# Substitutions in a minibinder against phosphoribosylglycinamide formyltransferase

The target was a bacterial phosphoribosylglycinamide formyltransferase, an enzyme of purine biosynthesis. Its site spanned helices and loops, with arginines and glutamates lying among small hydrophobic patches. All structures and changes in binding were computed, not measured.

Target sequence: MIGVLVSGEGTNLQALIDDGLPIAAVASNRGDAGALARADEAAIPNRVFELDAYSDRAARDRELADWLQLRGVDLVVLAGYMQLLTPVFLDRFRDRIVNVHPSLLPQFPGARAIADALAAGVDTTGVTVHYVDEGLDTGAVIRQEPVAVEPRATLIERIHAVEHRILPEVVRELCAH

Starting binder, 75 residues: MNEKEVDEAFEELKKLVIKAVEEFKEKYNADVDVFFDKEPIIVLFIVTPPKDPDEIFNVYIVITKDGEVKEFSDD

Co-folded model of the target and the binder:
């Protein structure tokens, strides 16, 4: 069963839903995340874990991990989740956390990958699906696909389209194991 | 206008946009990156709200010379 962590609009979550994947739970660090409405429409249990409601990030992550495990989650997908996960969470789901990132890792790690690629003047960026470890975007690569920067007017759309295709493909493959 | 005059006008436009962005960044404590495509096309604004490091997200605004505006955000 899949648990999906989100912070925003949830277009990758929607791609996972549309692929018919066995999503048991959706969690957000933000109550205003558009992804929550997508989970509701799909009748997927969802819950908000705002950092401010907890004594520290480890306490939040512990309750988040407990809730996911109660729901039978054995694969965690970060689909636009913008917060760092603590060792408490990483240890609960060691080697069972995947992320989608809008660059050709190890190039342009971090929250500003698209801006950093443009500032560096590269002709090609991309999308990476990778395992999550203690580092920032340093886990083993599962799947990558390049995306041409030009024309810039459509770059964001083209990056999202690749994400929406390859993330469900990878998750489906991992669920078969 | 000749080609040189058009190029100069576009460079002036870029400077005005950059100045407006700098004023916006200061007023709202925002982190804004502006990328101009091949001239004369204005293509991409990337706006990073300067929130708690644990709540960083990006808004992408694409504006073309024909006035089309598209907005995207981090997922």
């Amino acid at each position: 069963m899949i648990g999906v962590l989100v912070s925003g609009e949830g277009t990758n979550l929607q791609a996972l839903i549309d692929d018919g994947l066995p999503i048991a739970a959706v969690a957000s660090n933000r109550g205003d995340a558009g992804a929550l409405a997508r989970a509701d429409e799909a009748a997927i249990p969802n819950r908000v874990f705002e950092l401010d409601a907890y004594s520290d990030r480890a306490a939040r992550d512990r309750e988040l991990a407990d809730w996911l495990q109660l729901r039978g989650v054995d694969l965690v997908v970060l689909a636009g989740y913008m917060q760092l996960l603590t060792p408490v969470f990483l240890d609960r789901f060691r080697d069972r956390i995947v992320n989608v990132h809008p660059s050709l890792l190890p190039q342009f790690p971090g929250a500003r990958a698209i801006a950093d690629a443009l500032a560096a003047g590269v002709d090609t960026t991309g999308v990476t699906v990778h395992y999550v470890d203690e580092g920032l975007d340093t886990g083993a690569v599962i799947r990558q696909e390049p995306v041409a920067v030009e024309p810039r007017a459509t770059l964001i759309e083209r990056i999202h389209a690749v994400e929406h295709r390859i993330l469900p493909e990878v998750v489906r493959e991992l669920c078969a194991h | 206008m000749n080609e040189k005059e058009v190029d100069e006008a576009f460079e002036e436009l870029k400077k005005l946009v950059i100045k407006a962005v700098e004023e916006f960044k200061e007023k709202y404590n925002a982190d804004v990156d502006v990328f101009f495509d091949k001239e004369p096309i204005i293509v991409l604004f990337i706006v990073t709200p300067p929130k708690d490091p644990d709540e960083i997200f990006n808004v992408y605004i694409v504006i073309t010379k024909d006035g089309e505006v598209k907005e995207f955000s981090d997922d």

In the starting model, binder Asp31 and Asp33 formed salt bridges with target Arg112, while binder Asp54, Glu55 and Lys70 paired with target Arg57, Arg30 and Glu157, respectively. Binder Phe35, Tyr60 and Phe72 projected from strands onto target helices, and binder Asp75 hydrogen-bonded along target Gly8 to Asn12.

Each round modified the reference, meaning the best design up to that point. Below, residues belong to the binder unless marked as the target's.

## Round 1: Ile46→Trp/Lys70→Tyr/Phe72→Tyr

Ile46→Trp/Lys70→Tyr/Phe72→Tyr gave a predicted loss against the starting design. Unlike isoleucine, Trp46 reached target Ala111, Arg112 and Ala115, and Tyr72 added target His160. However, Tyr70 gave up the salt bridge to target Glu157, and Phe35 lost target Ala115 and Leu118. These losses apparently outweighed the new packing.

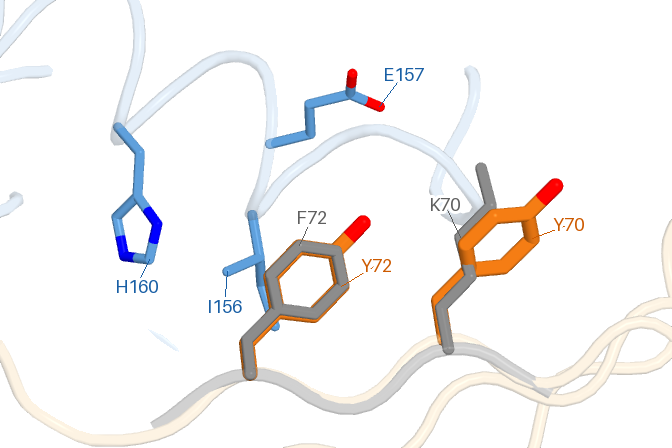
Phe72→Tyr/Lys70→Tyr beside target Ile156, Glu157 and His160, with old side chains gray, new ones orange and target residues blue. Dashes in these pictures mark polar contacts in a single prediction; a bond that most other predictions lack is treated as absent in the text.

## Round 2: Pro40→Thr/Ile46→His

Pro40→Thr/Ile46→His produced a large predicted gain and became the reference. Neither original residue, both on the second strand, had engaged the target consistently. Thr40 now lay against target Arg152 and Ala153 and hydrogen-bonded to the latter's backbone, while His46 met target Arg112. Nearby, Thr64 also reached target Ala153. Recruiting idle positions probably helped, though their contributions could not be separated.

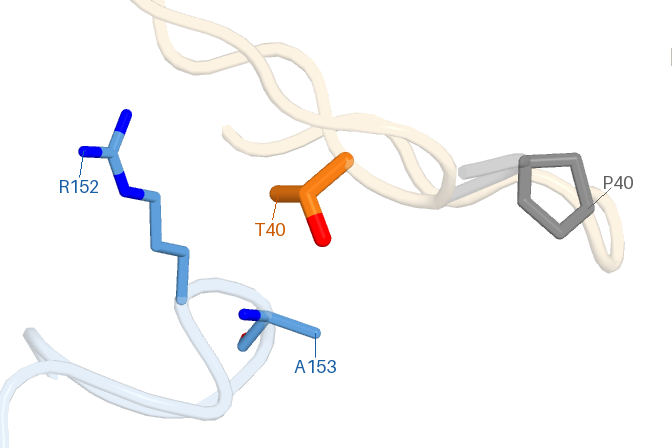
Pro40→Thr beside target Arg152 and Ala153, with the old binder overlaid on the new pose.

## Round 3: His46→Asp/Glu55→Leu/Ile56→Phe

His46→Asp/Glu55→Leu/Ile56→Phe underperformed in silico and was dropped. Despite its complementary charge, Asp46 lost contact with target Arg112. In the loop, Leu55 exchanged a hydrogen bond to target Asn29 for packing against target Arg30. The larger Phe56 extended to target Arg112, seemingly without making up the difference.

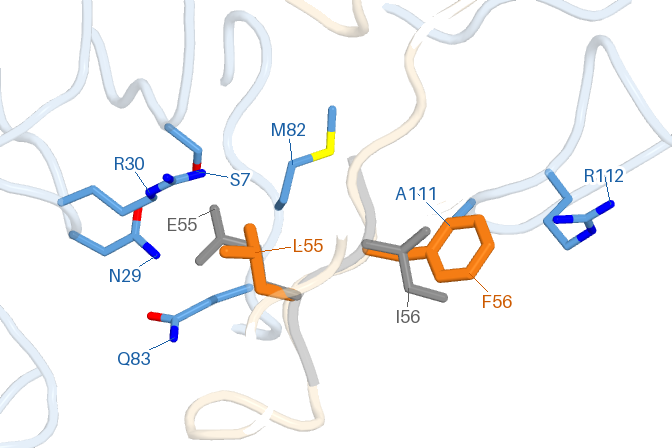
Glu55→Leu/Ile56→Phe near target Asn29, Arg30, Met82, Ala111 and Arg112.

## Round 4: Phe36→Ala/Glu55→Phe

Phe36→Ala/Glu55→Phe was computed to be favorable and was carried forward. Position 36 lost its backbone hydrogen bond to target Arg152, but Asp37 gained a salt bridge with that arginine, and Lys70 bonded to the backbone of target Ala153. Phe55 gave up the hydrogen bond to target Asn29 while staying against target Met82, a plausible partner for an aromatic ring.

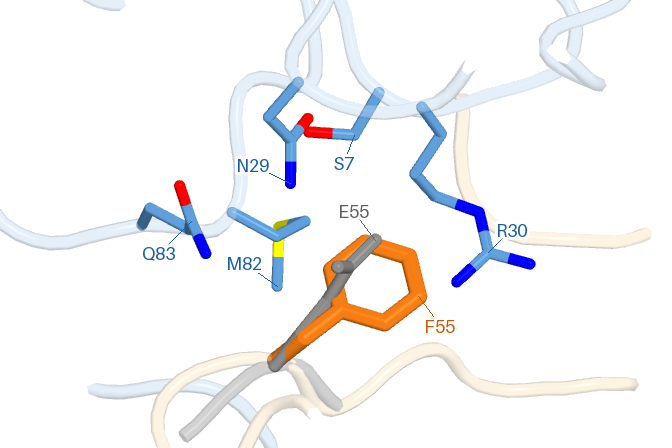
Glu55→Phe among target Ser7, Asn29, Arg30, Met82 and Gln83.

## Round 5: Pro49→Asp/Phe55→Glu

Pro49→Asp/Phe55→Glu left predicted binding about level, so the reference stood. Asp49 formed a salt bridge with target Arg30, which proline had only grazed, and Asp52 paired with target Arg57. Glu55 kept contact with target Met82 and hydrogen-bonded to target Asn29 and Gln83. These polar gains may have offset removal of the ring.

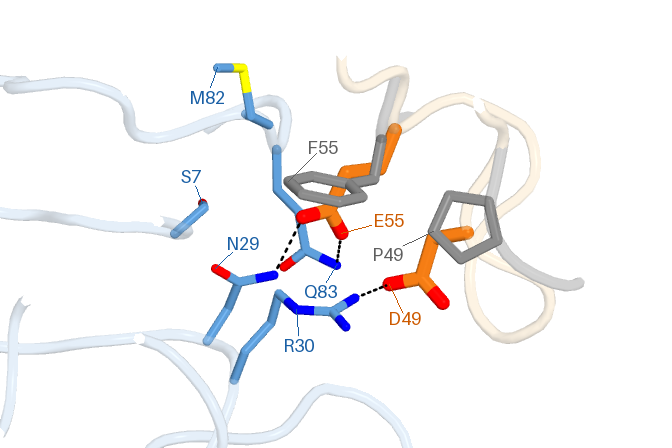
Phe55→Glu/Pro49→Asp near target Asn29, Arg30, Met82 and Gln83.

## Round 6: Phe35→Tyr/Ile56→Ala

Phe35→Tyr/Ile56→Ala made a poorer predicted binder and was set aside. On the first strand, Tyr35 retained target Leu118 and Ala119 but lost target Ala115. Ala56 scarcely reached target Ala111, where isoleucine had rested. Either a hydroxyl beside a nonpolar patch or the shortened side chain could explain the result.

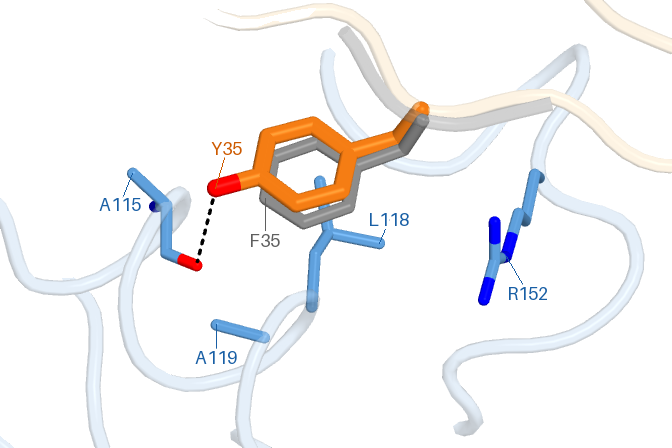
Phe35→Tyr beside target Ala115, Leu118, Ala119 and Arg152.

## Round 7: Thr64→Met/Lys70→Val

Thr64→Met/Lys70→Val was predicted to be damaging and was not kept. Met64 touched target Ala153 as threonine had. Valine, short and uncharged, reproduced neither the lysine's salt bridge to target Glu157 nor its hydrogen bond to target Ala153, making position 70 the likelier cause.

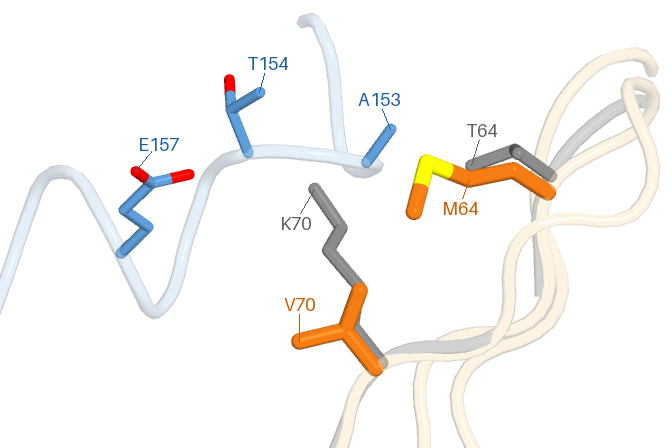
Lys70→Val/Thr64→Met beside target Ala153, Thr154 and Glu157.

## Round 8: Asp31→Ser/Thr40→Met

Asp31→Ser/Thr40→Met brought a predicted loss, leaving the reference unchanged. Ser31 held target Arg112 through a hydrogen bond instead of a salt bridge. Met40 still lay against target Arg152 and Ala153, but Asp37, Thr64 and Lys70 lost interactions with that loop, perhaps displaced by its bulk.

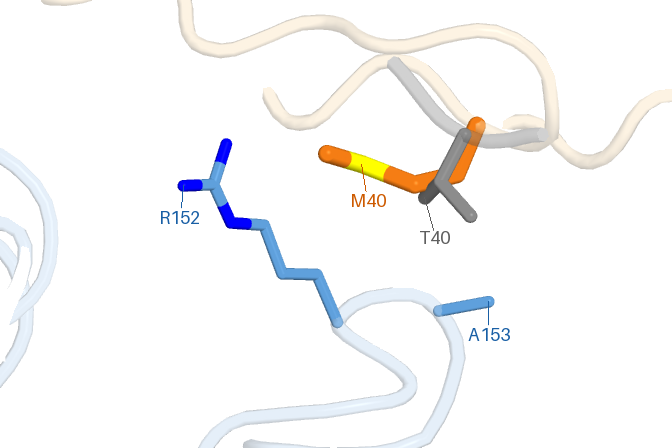
Thr40→Met next to target Arg152 and Ala153.

## Round 9: Leu44→Glu/Phe55→Tyr

Leu44→Glu/Phe55→Tyr was predicted to be tolerated, without displacing the reference. Glu44 preserved leucine's contact with target Ala115 and added a hydrogen bond to its backbone. Tyr55 spread beyond target Met82 to target Ser7 and Gln83. The cost of stripping water from polar groups may have cancelled these additions.

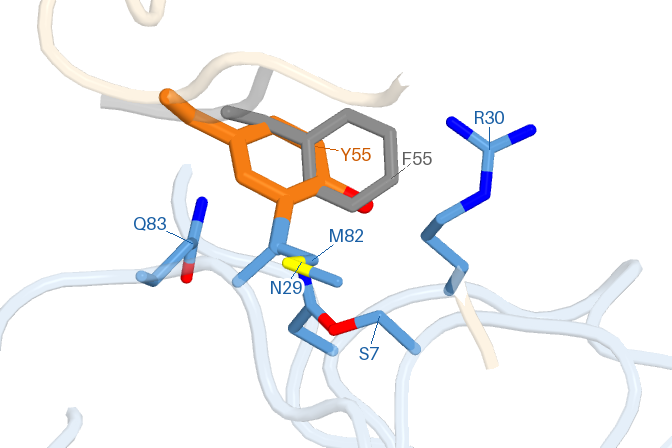
Phe55→Tyr among target Ser7, Asn29, Arg30, Met82 and Gln83.

## Round 10: Asp37→Lys/Val62→Phe/Phe72→His

Asp37→Lys/Val62→Phe/Phe72→His gave a large predicted loss and was discarded. Lys37 put a positive charge beside target Arg152, replacing a salt bridge with probable repulsion. Phe62 reached beyond target Ala153 to target Arg152 and Ile156, but Thr40 and Thr64 lost their packing against that alanine, suggesting crowding. His72 kept phenylalanine's partners.

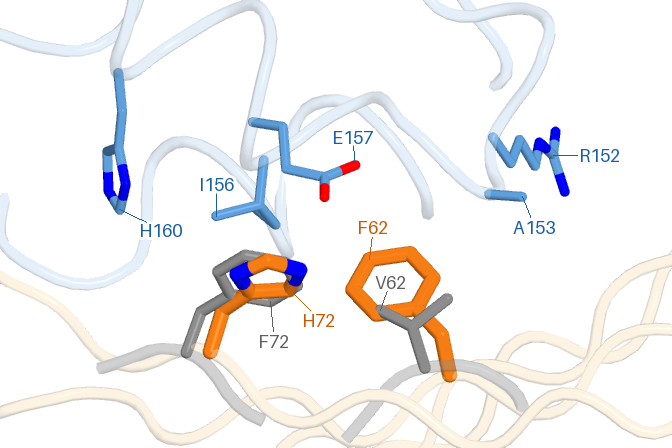
Phe72→His/Val62→Phe near target Arg152, Ala153, Ile156, Glu157 and His160.

## Round 11: His46→Met/Lys70→Asn

His46→Met/Lys70→Asn was computed to be unfavorable, and the reference held. Met46 stayed against target Arg112, whereas Asn70 lost the lysine's links to target Ala153 and Glu157. Polarity alone seemed a poor replacement for lysine's reach and charge, although methionine may also have contributed.

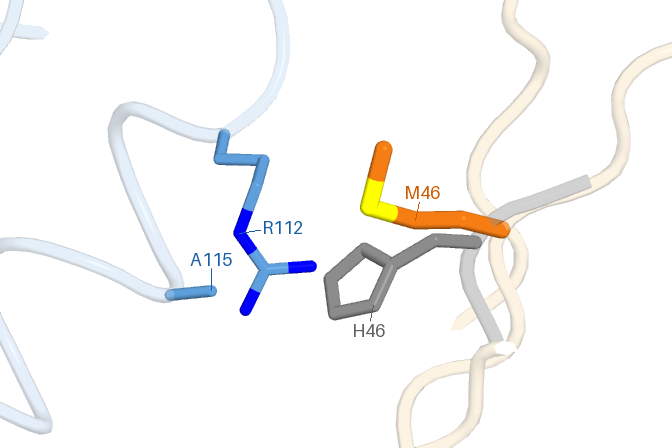
His46→Met beside target Arg112 and Ala115.

## Round 12: Lys51→Gln/Asp52→Glu

Lys51→Gln/Asp52→Glu was roughly neutral in silico and was not adopted. Gln51 lost a salt bridge with target Asp52, and lengthening the binder's own Asp52 removed its hydrogen bond and packing with target Gln83. These loop contacts appeared to contribute little.

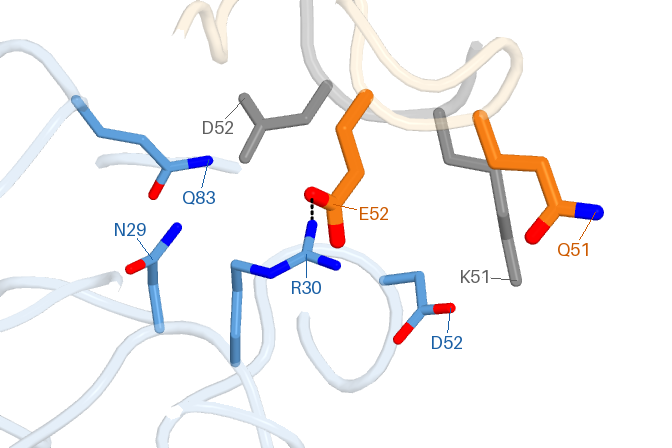
Asp52→Glu/Lys51→Gln near target Asn29, Arg30, Asp52 and Gln83.

## Round 13: Ala36→Ser/His46→Tyr

Ala36→Ser/His46→Tyr underperformed the reference in silico and was dropped. Ser36, like alanine, only brushed target Arg152. Tyr46 kept target Arg112 and added target Ala115. Ser73 lost a hydrogen bond to target Glu9, but that had also happened without penalty in round 9, so the contacts offered no clear explanation.

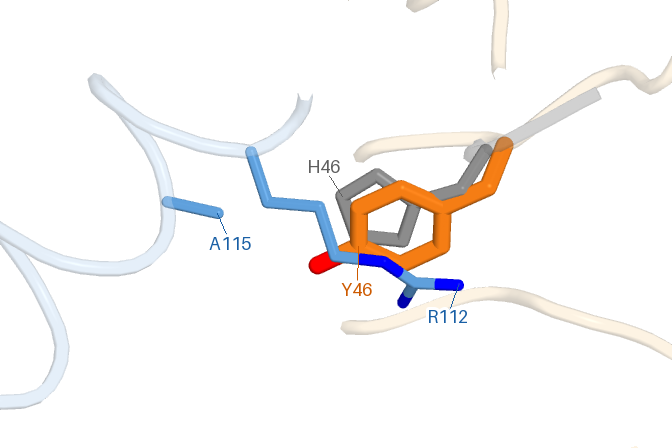
His46→Tyr beside target Arg112 and Ala115.

## Round 14: Ala36→Pro/Pro49→Ala

With Ala36→Pro/Pro49→Ala, predicted binding hardly moved and the reference stayed. Both positions remained at the fringe, near target Arg152 and Arg30, respectively. Ile42 picked up contacts with target Leu118 and Arg152, to no evident net benefit.

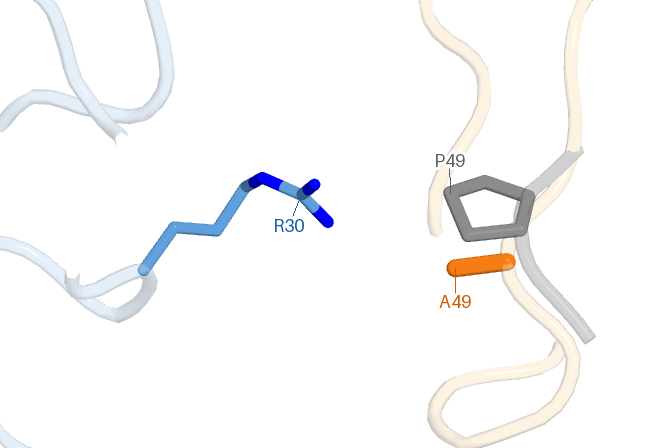
Pro49→Ala next to target Arg30.

## Round 15: Leu44→Met/Phe72→Ile

Leu44→Met/Phe72→Ile was predicted to be tolerated but offered no advantage and was not retained. Met44 extended from target Ala115 to target Ile114 and Leu118, while Tyr60 lost target Ile114, possibly an even trade. Ile72 still covered target Ile156 and Glu157, suggesting that an aromatic ring was dispensable there.

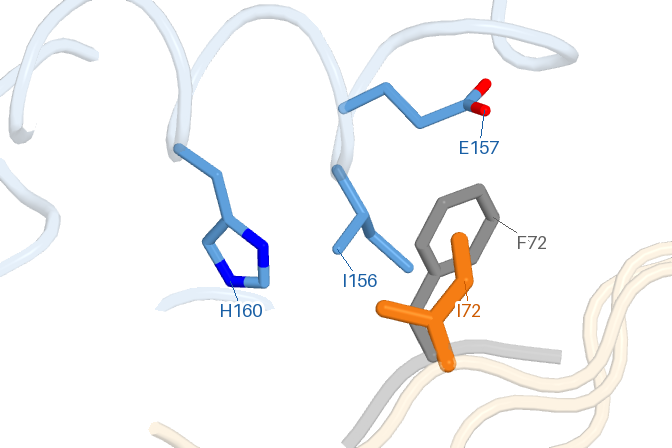
Phe72→Ile beside target Ile156, Glu157 and His160.

## Round 16: Leu44→Ile/Pro49→Asp/Ile56→Lys

Leu44→Ile/Pro49→Asp/Ile56→Lys outperformed the reference in silico and replaced it. Ile44 and Lys56 maintained the existing contacts with target Ala115 and Ala111, respectively. Asp49 paired with target Arg30 and Asp52 with target Arg57, although Lys70 and Ser73 lost hydrogen bonds. The same salt bridges had appeared in round 5 and may have paid off here because Phe55 remained, but no substitution was tested alone.

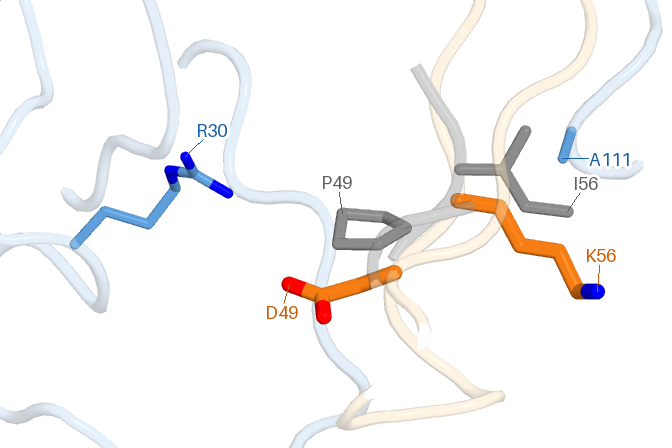
Ile56→Lys/Pro49→Asp near target Arg30 and Ala111.

## Round 17: Thr40→Gly/Phe55→Asp

Thr40→Gly/Phe55→Asp was a poorer predicted binder than the new reference and was set aside. Glycine lost threonine's packing and its hydrogen bond to target Ala153, and Asp37 lost its salt bridge to target Arg152. Asp55 bonded to target Asn29 and Arg30 but surrendered the ring's contacts with target Ser7, Met82 and Gln83. Reduced packing at either position could have been responsible.

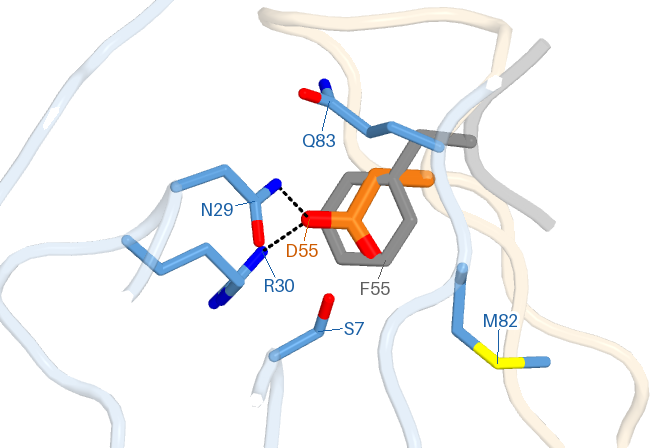
Phe55→Asp among target Ser7, Asn29, Arg30, Met82 and Gln83.

## Round 18: Ile44→Arg/Lys70→His/Ser73→Glu

Ile44→Arg/Lys70→His/Ser73→Glu was computed to be strongly unfavorable and was rejected. Arg44 left target Ala115 and sat near target Arg112, while Glu73 lay close to target Glu9, each facing a like charge. His70 lost the salt bridge to target Glu157, and Thr40, His46 and Thr64 also shed contacts. Repulsion probably compounded the missing attraction.

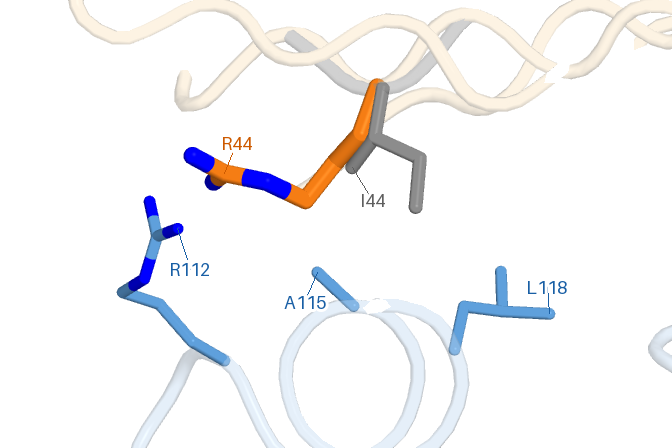
Ile44→Arg beside target Arg112, Ala115 and Leu118.

## The resulting design

The best design came from round 16 and carried Phe36→Ala/Pro40→Thr/Leu44→Ile/Ile46→His/Pro49→Asp/Glu55→Phe/Ile56→Lys. It was a far better predicted binder than the start, with a confidently modelled interface.

Final sequence: MNEKEVDEAFEELKKLVIKAVEEFKEKYNADVDVFADKETIIVIFHVTDPKDPDFKFNVYIVITKDGEVKEFSDD

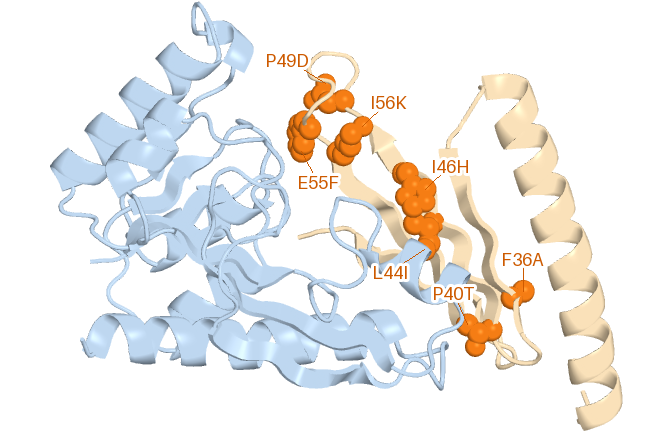
The whole final complex, with the target pale blue, the binder pale orange and side chains differing from the start as orange spheres.

## What this target wants from a binder

Because substitutions came in groups, preferences at single positions remained inferences. The predictions favored acids facing the target's arginines: Asp31 and Asp33 at target Arg112, Asp37 at target Arg152, Asp49 at target Arg30, and Asp52 and Asp54 at target Arg57. They also favored Lys70 opposite target Glu157, since every variant replacing it fared worse. The same held for Thr40, small and able to hydrogen-bond to target Ala153, and for His46 against target Arg112.

For packing, the models favored Phe35 on the patch around target Leu118, a hydrophobic residue at 72 against target Ile156, and an aromatic residue at 55 near target Met82, although glutamate there was tolerated alongside Asp49. Position 44 accepted leucine, isoleucine, methionine or glutamate, and position 56 isoleucine or lysine. Asn58, Tyr60 and Asp75 contacted the target in both the starting and final models but were never varied.

The predictions argued most strongly against combinations that introduced like charges near target Arg112, Arg152 or Glu9. Bulkier residues at 40, 62 and 64, around target Ala153, also accompanied losses, and added contacts often failed to help when established ones were displaced.